The starting design was a 72-residue minibinder that laid two helices against its target, an HTH MarR-type domain-containing protein from Lactobacillaceae. All structures and binding outcomes described here came from computation, and none from experiment.

Target: MKMSNSIQRAMTNLTQLVRLHDYSEGIVELDRLGAIDMYYLEAINQLDNPTIGTISNLLGQSTPNTNYHIKKLLSLELVEKKIDPDDRRVTHLSVTSKYRDALNKNNDFWEDLQFRLEEEVLPKDFATFKRVLRQATELIAEKNPR

Starting design: NPAIPAFIRSHEAASRRIDERYERVARRLEASDDDSEELEGQLFSLRIEKERLRVDYFREFRRLLRAEKRQQ

Computed backbone of the complex, before any changes:
């Protein structure tokens, strides 16, 4: 066994550990979502109890496509329906506690990691680490232009 | 707001281009052992590019939604 590229090995290990952490914290349902599914989910999360029609119009998606994606999110228990109290023909959408908990666990992970690094590593070394990460990101971006 | 559907389409197009590149490299890796370390490195870089794309697009989408909500 030979470590022909220690940067590649380190980044692979880090990425795999982050993804394993996501699975262990119950974020796996978010991994089953495509980009469009995530746009529906984010719109429902950000808007104040939107209707299916509001979402369809906002995203520029047909009503059948919107219903398809909402049905998927319902089956994954990431969103829920509520009937309008004043009009039974109107259905509002909201995200579930399951979705909110998954987001909080992900944010908590990164905040906790930063606190632990700040306590375990000399401030100078941590500052250098962050700077080098940014430089590496810029080098990668140059190789794969926007 | 007509900017939001166009924004989503641009994300889909960029994501599709990364996926196509990923598939080409993955097929070369399956077909040959000779360049496996370099090809694996390329697959890794494409996974990183895909994650950066997702983070950047959803960060901007959240800004667009906040602006849309304030307009209404």
């Amino acid at each position: 066994m030979k470590m022909s590229n220690s940067i590649q090995r380190a980044m692979t290990n880090l990425t795999q550990l982050v993804r394993l952490h996501d699975y262990s914290e119950g974020i796996v349902e978010l991994d089953r979502l495509g980009a469009i599914d995530m746009y529906y989910l984010e719109a429902i999360n950000q808007l104040d109890n939107p209707t299916i029609g509001t979402i369809s119009n906002l995203l520029g998606q047909s009503t059948p496509n919107t219903n398809y994606h909402i049905k998927k999110l319902l089956s994954l228990e990431l969103v829920e329906k509520k009937i309008d109290p004043d009009d039974r023909r109107v259905t509002h959408l909201s995200v579930t506690s399951k979705y909110r908990d998954a987001l909080n666990k992900n944010n908590d992970f990164w905040e906790d990691l930063q606190f632990r690094l700040e306590e375990e590593v000399l401030p100078k070394d941590f500052a250098t680490f962050k700077r080098v990460l940014r430089q590496a990101t810029e080098l990668i971006a140059e190789k794969n232009p926007r | 707001n007509p900017a939001i559907p166009a924004f989503i389409r641009s994300h889909e197009a960029a994501s599709r281009r990364i996926d196509e590149r990923y598939e080409r490299v993955a097929r070369r890796l399956e077909a040959s052992d000779d360049d496996s370390e370099e090809l694996e490195g390329q697959l890794f870089s494409l996974r990183i590019e895909k994650e950066r794309l997702r983070v950047d697009y959803f960060r901007e989408f959240r800004r667009l939604l906040r602006a849309e909500k304030r307009q209404q």

The binder's first helix rested on the target's Ile36, Tyr39 and Leu58 to Gly60. Its second set Phe58 and Phe61 against target Tyr39 and paired Arg62 with target Glu42. Below, swapped residues always belong to the binder, and the partners they touch to the target.

The first candidate had leucine in place of Glu51, which grazed Arg19, and tyrosine in place of Phe58, which lay on Met38 and Tyr39. Predicted recognition of the target was better, and this became the current lead. The pose shifted: Leu51 met Leu20, while Tyr58 touched Ile27 and Met38 and hydrogen-bonded to Glu42. A nonpolar partner for leucine and an added hydroxyl could each have helped.

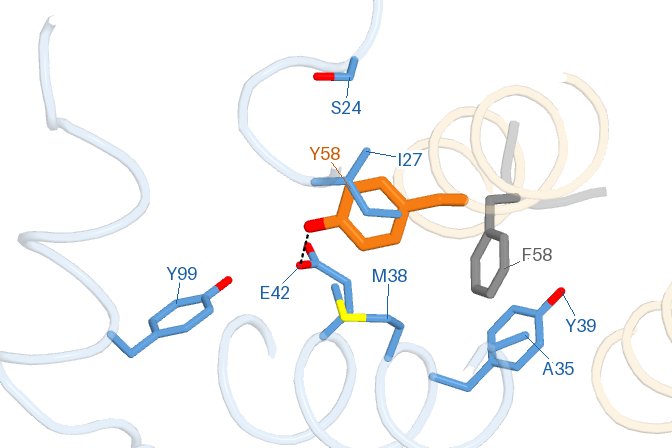
Tyrosine (orange) in place of Phe58 (gray), with target residues including Ile27, Met38 and Glu42 in blue. These views use one predicted model apiece and draw its polar contacts as dashes; only those that persist from model to model count as bonds in the text.

Next came aspartate in place of Glu38, leucine in place of Gly41, lysine in place of Arg54 and tryptophan in place of Glu68. The old residues had, respectively, paired with Arg9, brushed Arg9, bonded to the Leu33 backbone and skimmed Leu58. The set helped predicted binding and was kept. Asp38 retained the salt bridge, Leu41 covered Ser6, Arg9 and Ala10, Lys54 bonded to the backbone of both Leu30 and Leu33, and Trp68 lay on Leu47 and Leu58. Broader packing probably contributed, though no swap was isolated.

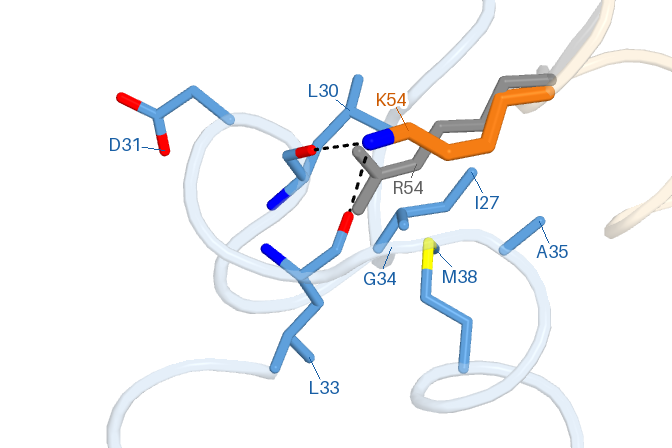
Lysine in place of Arg54, near target Leu30, Leu33 and Met38.

Lysine was then tried in place of Arg59, which rested on Tyr23 and bonded to its backbone. The swap was expected to raise affinity and joined the current lead. Lysine made the same contacts, leaving the gain unexplained.

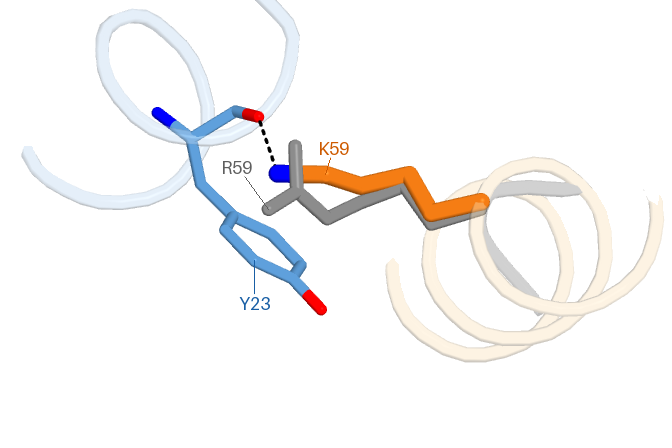
Lysine in place of Arg59, beside target Tyr23.

Another candidate put isoleucine in place of Phe7, which lay on Tyr39, and glutamine in place of Ser45, which bonded to Asn13. Placed in the current lead, these shifted predicted binding unfavorably. Ile7 hardly reached Tyr39, Gln45 bonded to Gln16 instead, and binder Leu41 lost contacts. Both patches may have loosened.

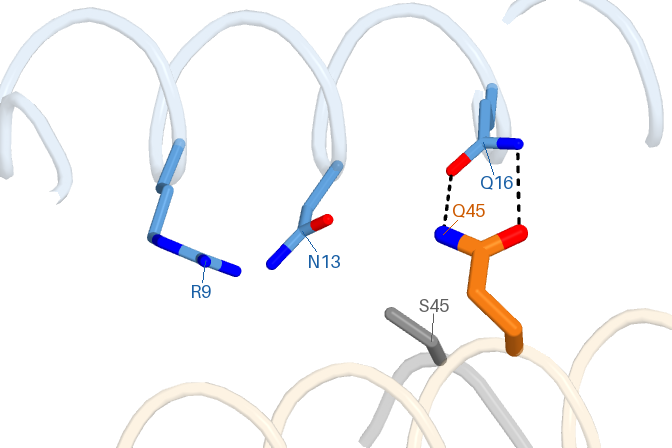
Glutamine in place of Ser45, near target Asn13 and Gln16.

Lysine was tested in place of Arg62, the salt-bridge partner of Glu42. Predicted recognition was about the same, and the current lead stood. Lys62 still leaned on Glu42 without the bridge, suggesting that this ion pair mattered little.

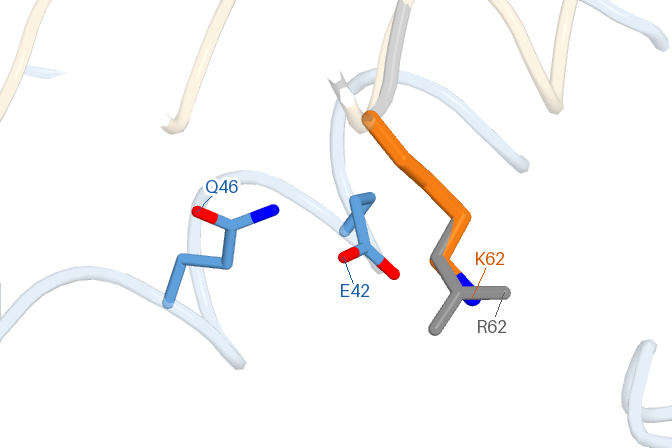
Lysine in place of Arg62, near target Glu42 and Gln46.

Consider next phenylalanine in place of Lys59, on Tyr23, with leucine in place of Phe61, which spanned Tyr39, Glu42 and Leu59. The pair hurt predicted binding. Phe59 added Ile27 but gave up the backbone bond, and Leu61 reached only Tyr39. Either loss could have been responsible.

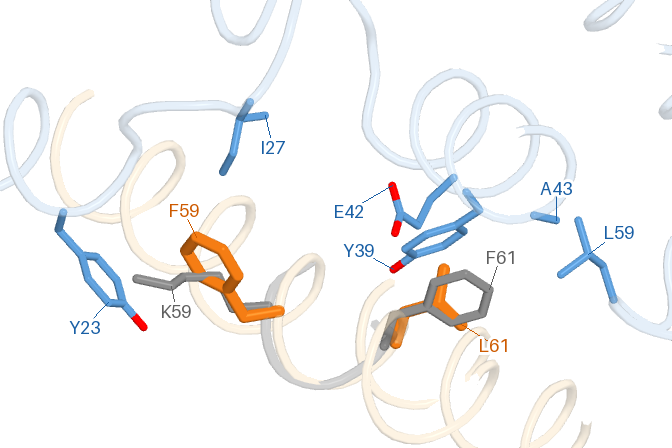
Phenylalanine in place of Lys59 and leucine in place of Phe61, near target Tyr23, Tyr39 and Leu59.

Glutamate in place of Asp38, the partner of Arg9, came with tryptophan in place of Leu51, which touched Leu20 and Leu30. These swaps were expected to lower affinity. Glu38 kept the bridge and Trp51 added Leu17, so the new contacts offered no clear cause, although the large ring may have fitted poorly.

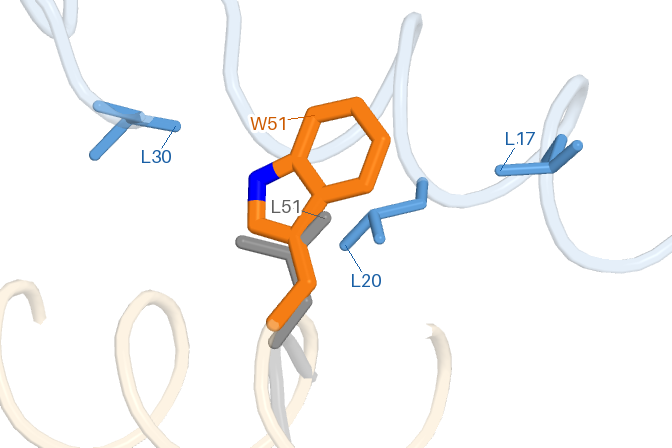
Tryptophan in place of Leu51, among target Leu17, Leu20 and Leu30.

One candidate combined arginine in place of Glu37, valine in place of Ser45, valine in place of Leu65 and lysine in place of Arg66. Glu37 had grazed Ser6, Ser45 had bonded to Asn13, Leu65 had covered Glu42, Ala43 and Gln46, and Arg66 had brushed Gln46. Predicted binding shifted very unfavorably. Lys66 engaged Gln46, but Arg37 sat near the like-charged Arg9, Val45 had no stable partner, and Val65 kept only Gln46. Repulsion and lost contacts plausibly added up.

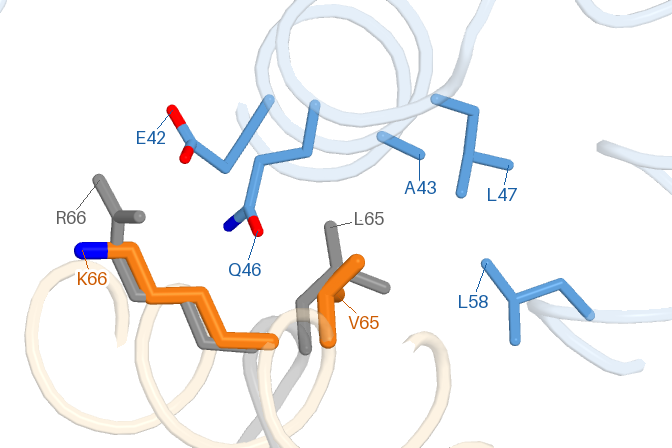
Valine in place of Leu65 and lysine in place of Arg66, near target Glu42, Ala43 and Gln46.

Another had leucine in place of Ile4, serine in place of Phe7, arginine in place of Lys59 and tyrosine in place of Lys69. The originals had touched, in order, Leu58 and Leu59, Tyr39, Tyr23, and Gln46 and Leu47. Predicted recognition was far poorer. The binder could not be placed reliably, so no new contacts could be read and no single swap blamed.

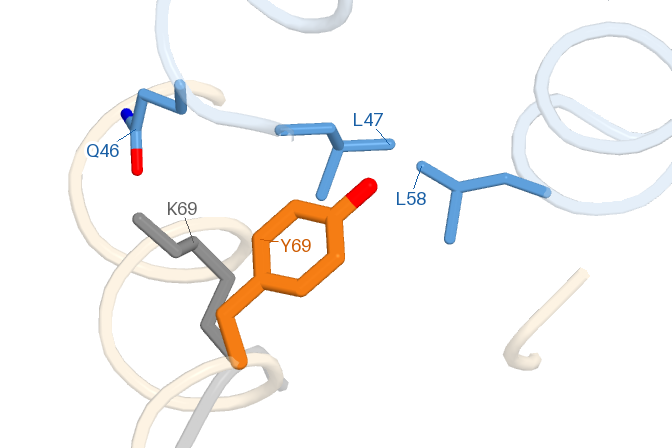
Tyrosine in place of Lys69, overlaid on the earlier pose near target Gln46 and Leu47.

Now take tryptophan in place of Glu12, which only skimmed Ile36. This alone hurt predicted binding greatly. Trp12 found Gln61, while binder Leu51 lost Leu30 and binder Lys54 lost Met38. A bulky group at the rim may have disturbed the seating of the other helix.

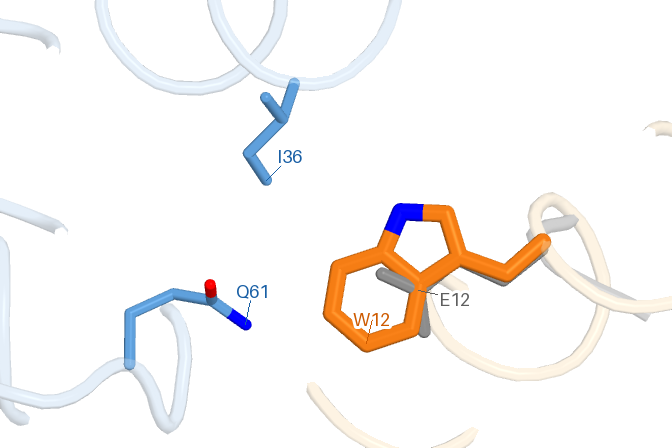
Tryptophan in place of Glu12, near target Ile36 and Gln61.

Asparagine in place of Leu41 accompanied valine in place of Ile48, arginine in place of Lys59 and tyrosine in place of Trp68. Leu41 had covered Ser6, Arg9 and Ala10, Ile48 had touched Asn13 and Leu17, Lys59 had held Tyr23, and Trp68 had lain on Leu58. Affinity was expected to fall sharply. Arg59 and Tyr68 kept their partners, but Asn41 and Val48 made only glancing contact, and binder Asp38 lost its salt bridge. The grip on the target's N-terminal helix had apparently weakened.

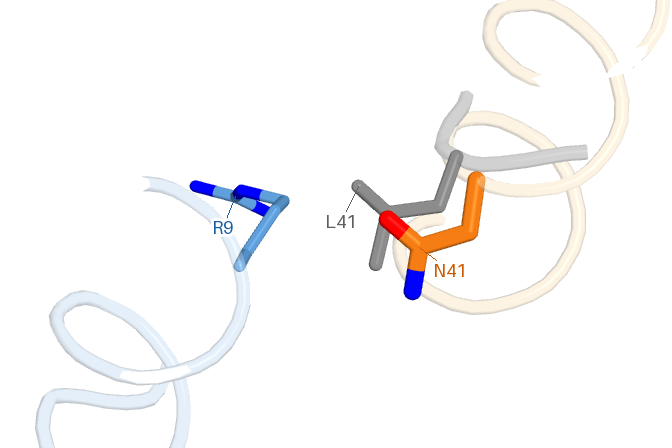
Asparagine in place of Leu41 near target Arg9, with the old binder overlaid on the new pose.

A further candidate carried glycine in place of Asp38, lysine in place of Arg52, lysine in place of Tyr57 and leucine in place of Phe61. Asp38 had paired with Arg9, Arg52 had lain on Leu20 and Tyr23, Tyr57 had grazed Tyr39, and Phe61 had spanned Tyr39, Glu42 and Leu59. Predicted binding moved far in the unfavorable direction. No trustworthy pose emerged, leaving the cause uncertain, though glycine both removes the charge and tends to destabilize helices.

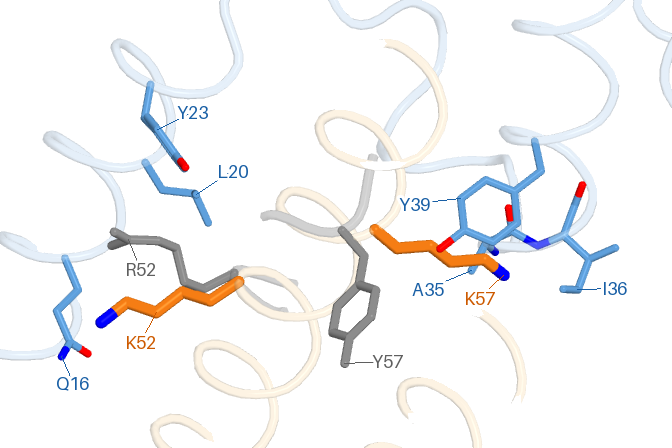
Lysine in place of both Arg52 and Tyr57, overlaid on the earlier pose near target Leu20, Tyr23 and Tyr39.

Isoleucine was then put in place of both Leu41, on Ser6, Arg9 and Ala10, and Val55, nestled among Leu20, Tyr23, Ser24, Ile27 and Leu30. With them came tyrosine in place of Lys59, on Tyr23, and threonine in place of Trp68, on Leu58. Predicted recognition was much poorer. Ile55 and Tyr59 preserved the old contacts, but Ile41 lost Ala10 and Thr68 had no lasting partner, making those the likelier causes.

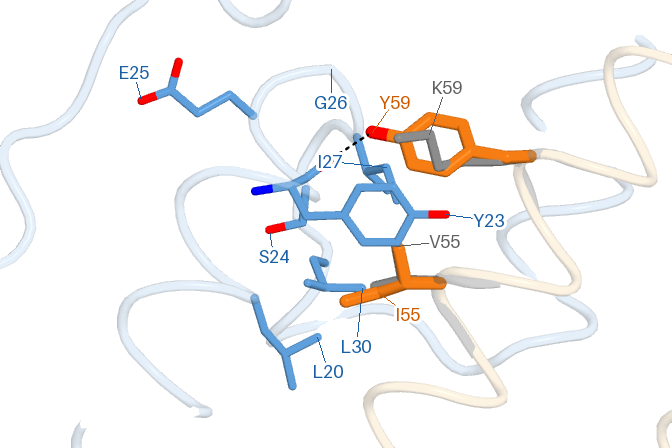
Isoleucine in place of Val55 and tyrosine in place of Lys59, near target Leu20, Tyr23 and Ile27.

Consider asparagine in place of Leu41, arginine in place of both Lys54 and Lys59, and phenylalanine in place of Tyr58. Leu41 had covered the Arg9 patch, the lysines had bonded to backbone at Leu30, Leu33 and Tyr23, and Tyr58 had bonded to Glu42. The combination badly hurt predicted binding. Asn41 turned to Gln8, Arg54 lost Leu30, Phe58 packed without a hydrogen bond, and Arg59 disengaged. The damage was probably shared.

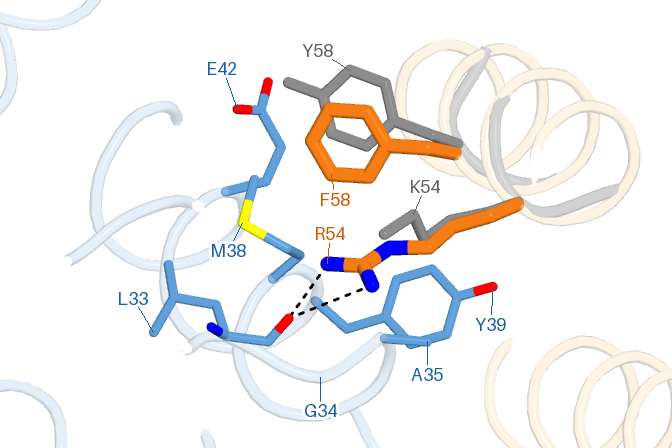
Arginine in place of Lys54 and phenylalanine in place of Tyr58 near target Leu33, Met38 and Glu42, with the old binder overlaid on the new pose.

Aspartate in place of Pro5, which rested on Leu59 and Gly60, was paired with phenylalanine in place of Leu41, on Ser6, Arg9 and Ala10. Affinity was expected to drop steeply. Asp5 scarcely touched the target, and Phe41 lay on Arg9, Thr12 and Asn13. A charge beside leucine and a ring that missed the old patch could both have been costly.

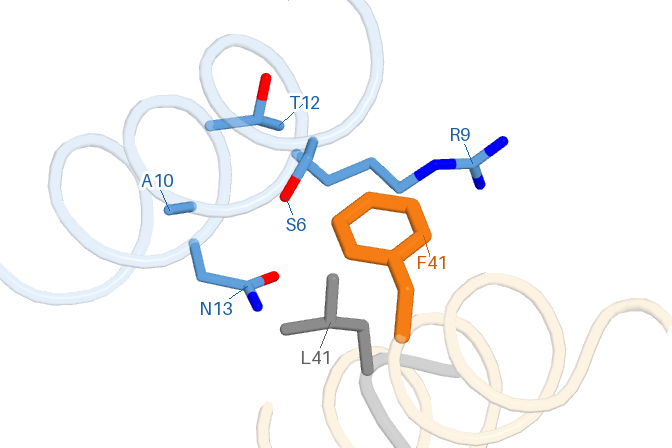
Phenylalanine in place of Leu41, near target Ser6, Arg9, Thr12 and Asn13.

Threonine in place of Phe44, which lay on Asn13 and Leu17, came with aspartate in place of Tyr57, which grazed Tyr39. These shifted predicted binding favorably and entered the current lead. Thr44 kept only Asn13 and Asp57 remained peripheral, while binder Lys54 gained Gly34 and binder Tyr58 gained Tyr39. Shedding bulk may have let the helix settle.

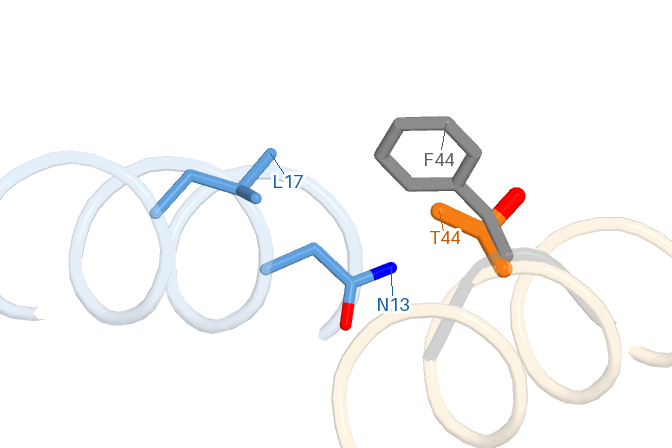
Threonine in place of Phe44, near target Asn13 and Leu17.

Phenylalanine was tried in place of Leu51, which touched Leu20 and Leu30. Predicted recognition was poorer. Phe51 reached Leu17, Val28 and Glu29 but left Leu30, as did binder Lys54. Together with the tryptophan result, this suggested that aromatic rings were too large here.

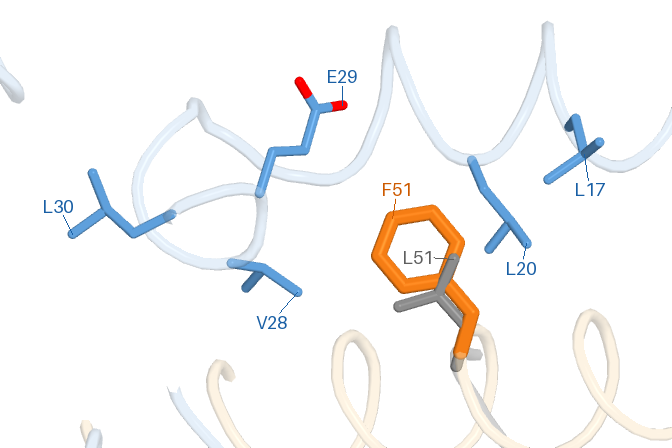
Phenylalanine in place of Leu51, among target Leu17, Leu20 and Leu30.

Take also aspartate in place of Glu12, which skimmed Ile36, with tryptophan in place of Phe61, on Tyr39, Glu42 and Leu59. The pair hurt predicted binding. Asp12 had no regular partner. Trp61 kept its neighbors and bonded to the Tyr39 backbone, but binder Pro5 lost Leu59 and Gly60, perhaps because the larger ring displaced the first helix.

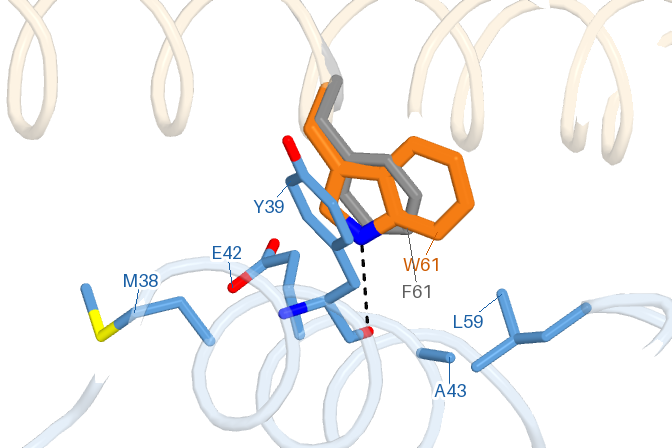
Tryptophan in place of Phe61, near target Tyr39, Glu42 and Leu59.

The best design overall was therefore the candidate that introduced Thr44 and Asp57, retaining Asp38, Leu41, Leu51, Lys54, Tyr58, Lys59 and Trp68 from earlier leads. It was predicted to bind far better than the start, with a confidently modelled interface.

Final design: NPAIPAFIRSHEAASRRIDERYERVARRLEASDDDSEDLELQLTSLRIEKLRLKVDDYKEFRRLLRAWKRQQ

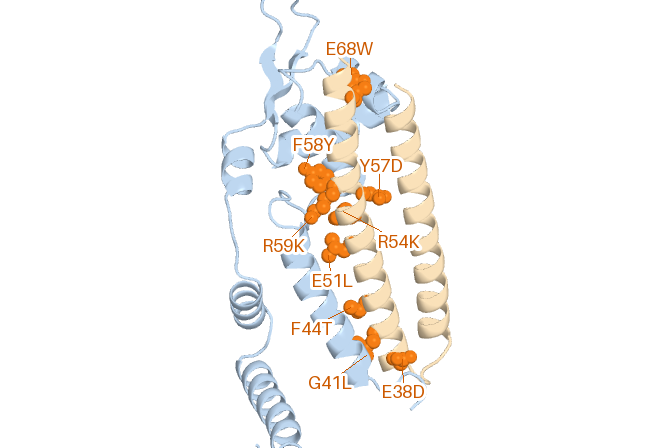
The final complex, with the target pale blue, the binder pale orange and the swapped side chains as orange spheres.

The predictions favored nonpolar side chains of fitting size along the binder's second helix: Leu41 beside target Arg9, Ile48 on Leu17, Leu51 on Leu20 and Leu30, Phe61 on Tyr39 and Leu59, Leu65 on Ala43, and Trp68 on Leu47 and Leu58. The first helix supported these with Ile4, Pro5, Phe7 and Ile8 around target Tyr39 and Leu59. Favored polar contacts joined binder Asp38 to Arg9, Ser45 to Asn13, Tyr58 to Glu42, and Lys54 and Lys59 to the target's backbone, while binder position 62 accepted lysine or arginine.

On single-swap evidence, the predictions argued against tryptophan at binder position 12 and phenylalanine at 51, and preferred lysine to arginine at 59. Less certainly, since those swaps came in groups, they disfavored replacing Leu41 or Phe61, shrinking Phe7 or Trp68, and adding positive charge near the target's Arg9.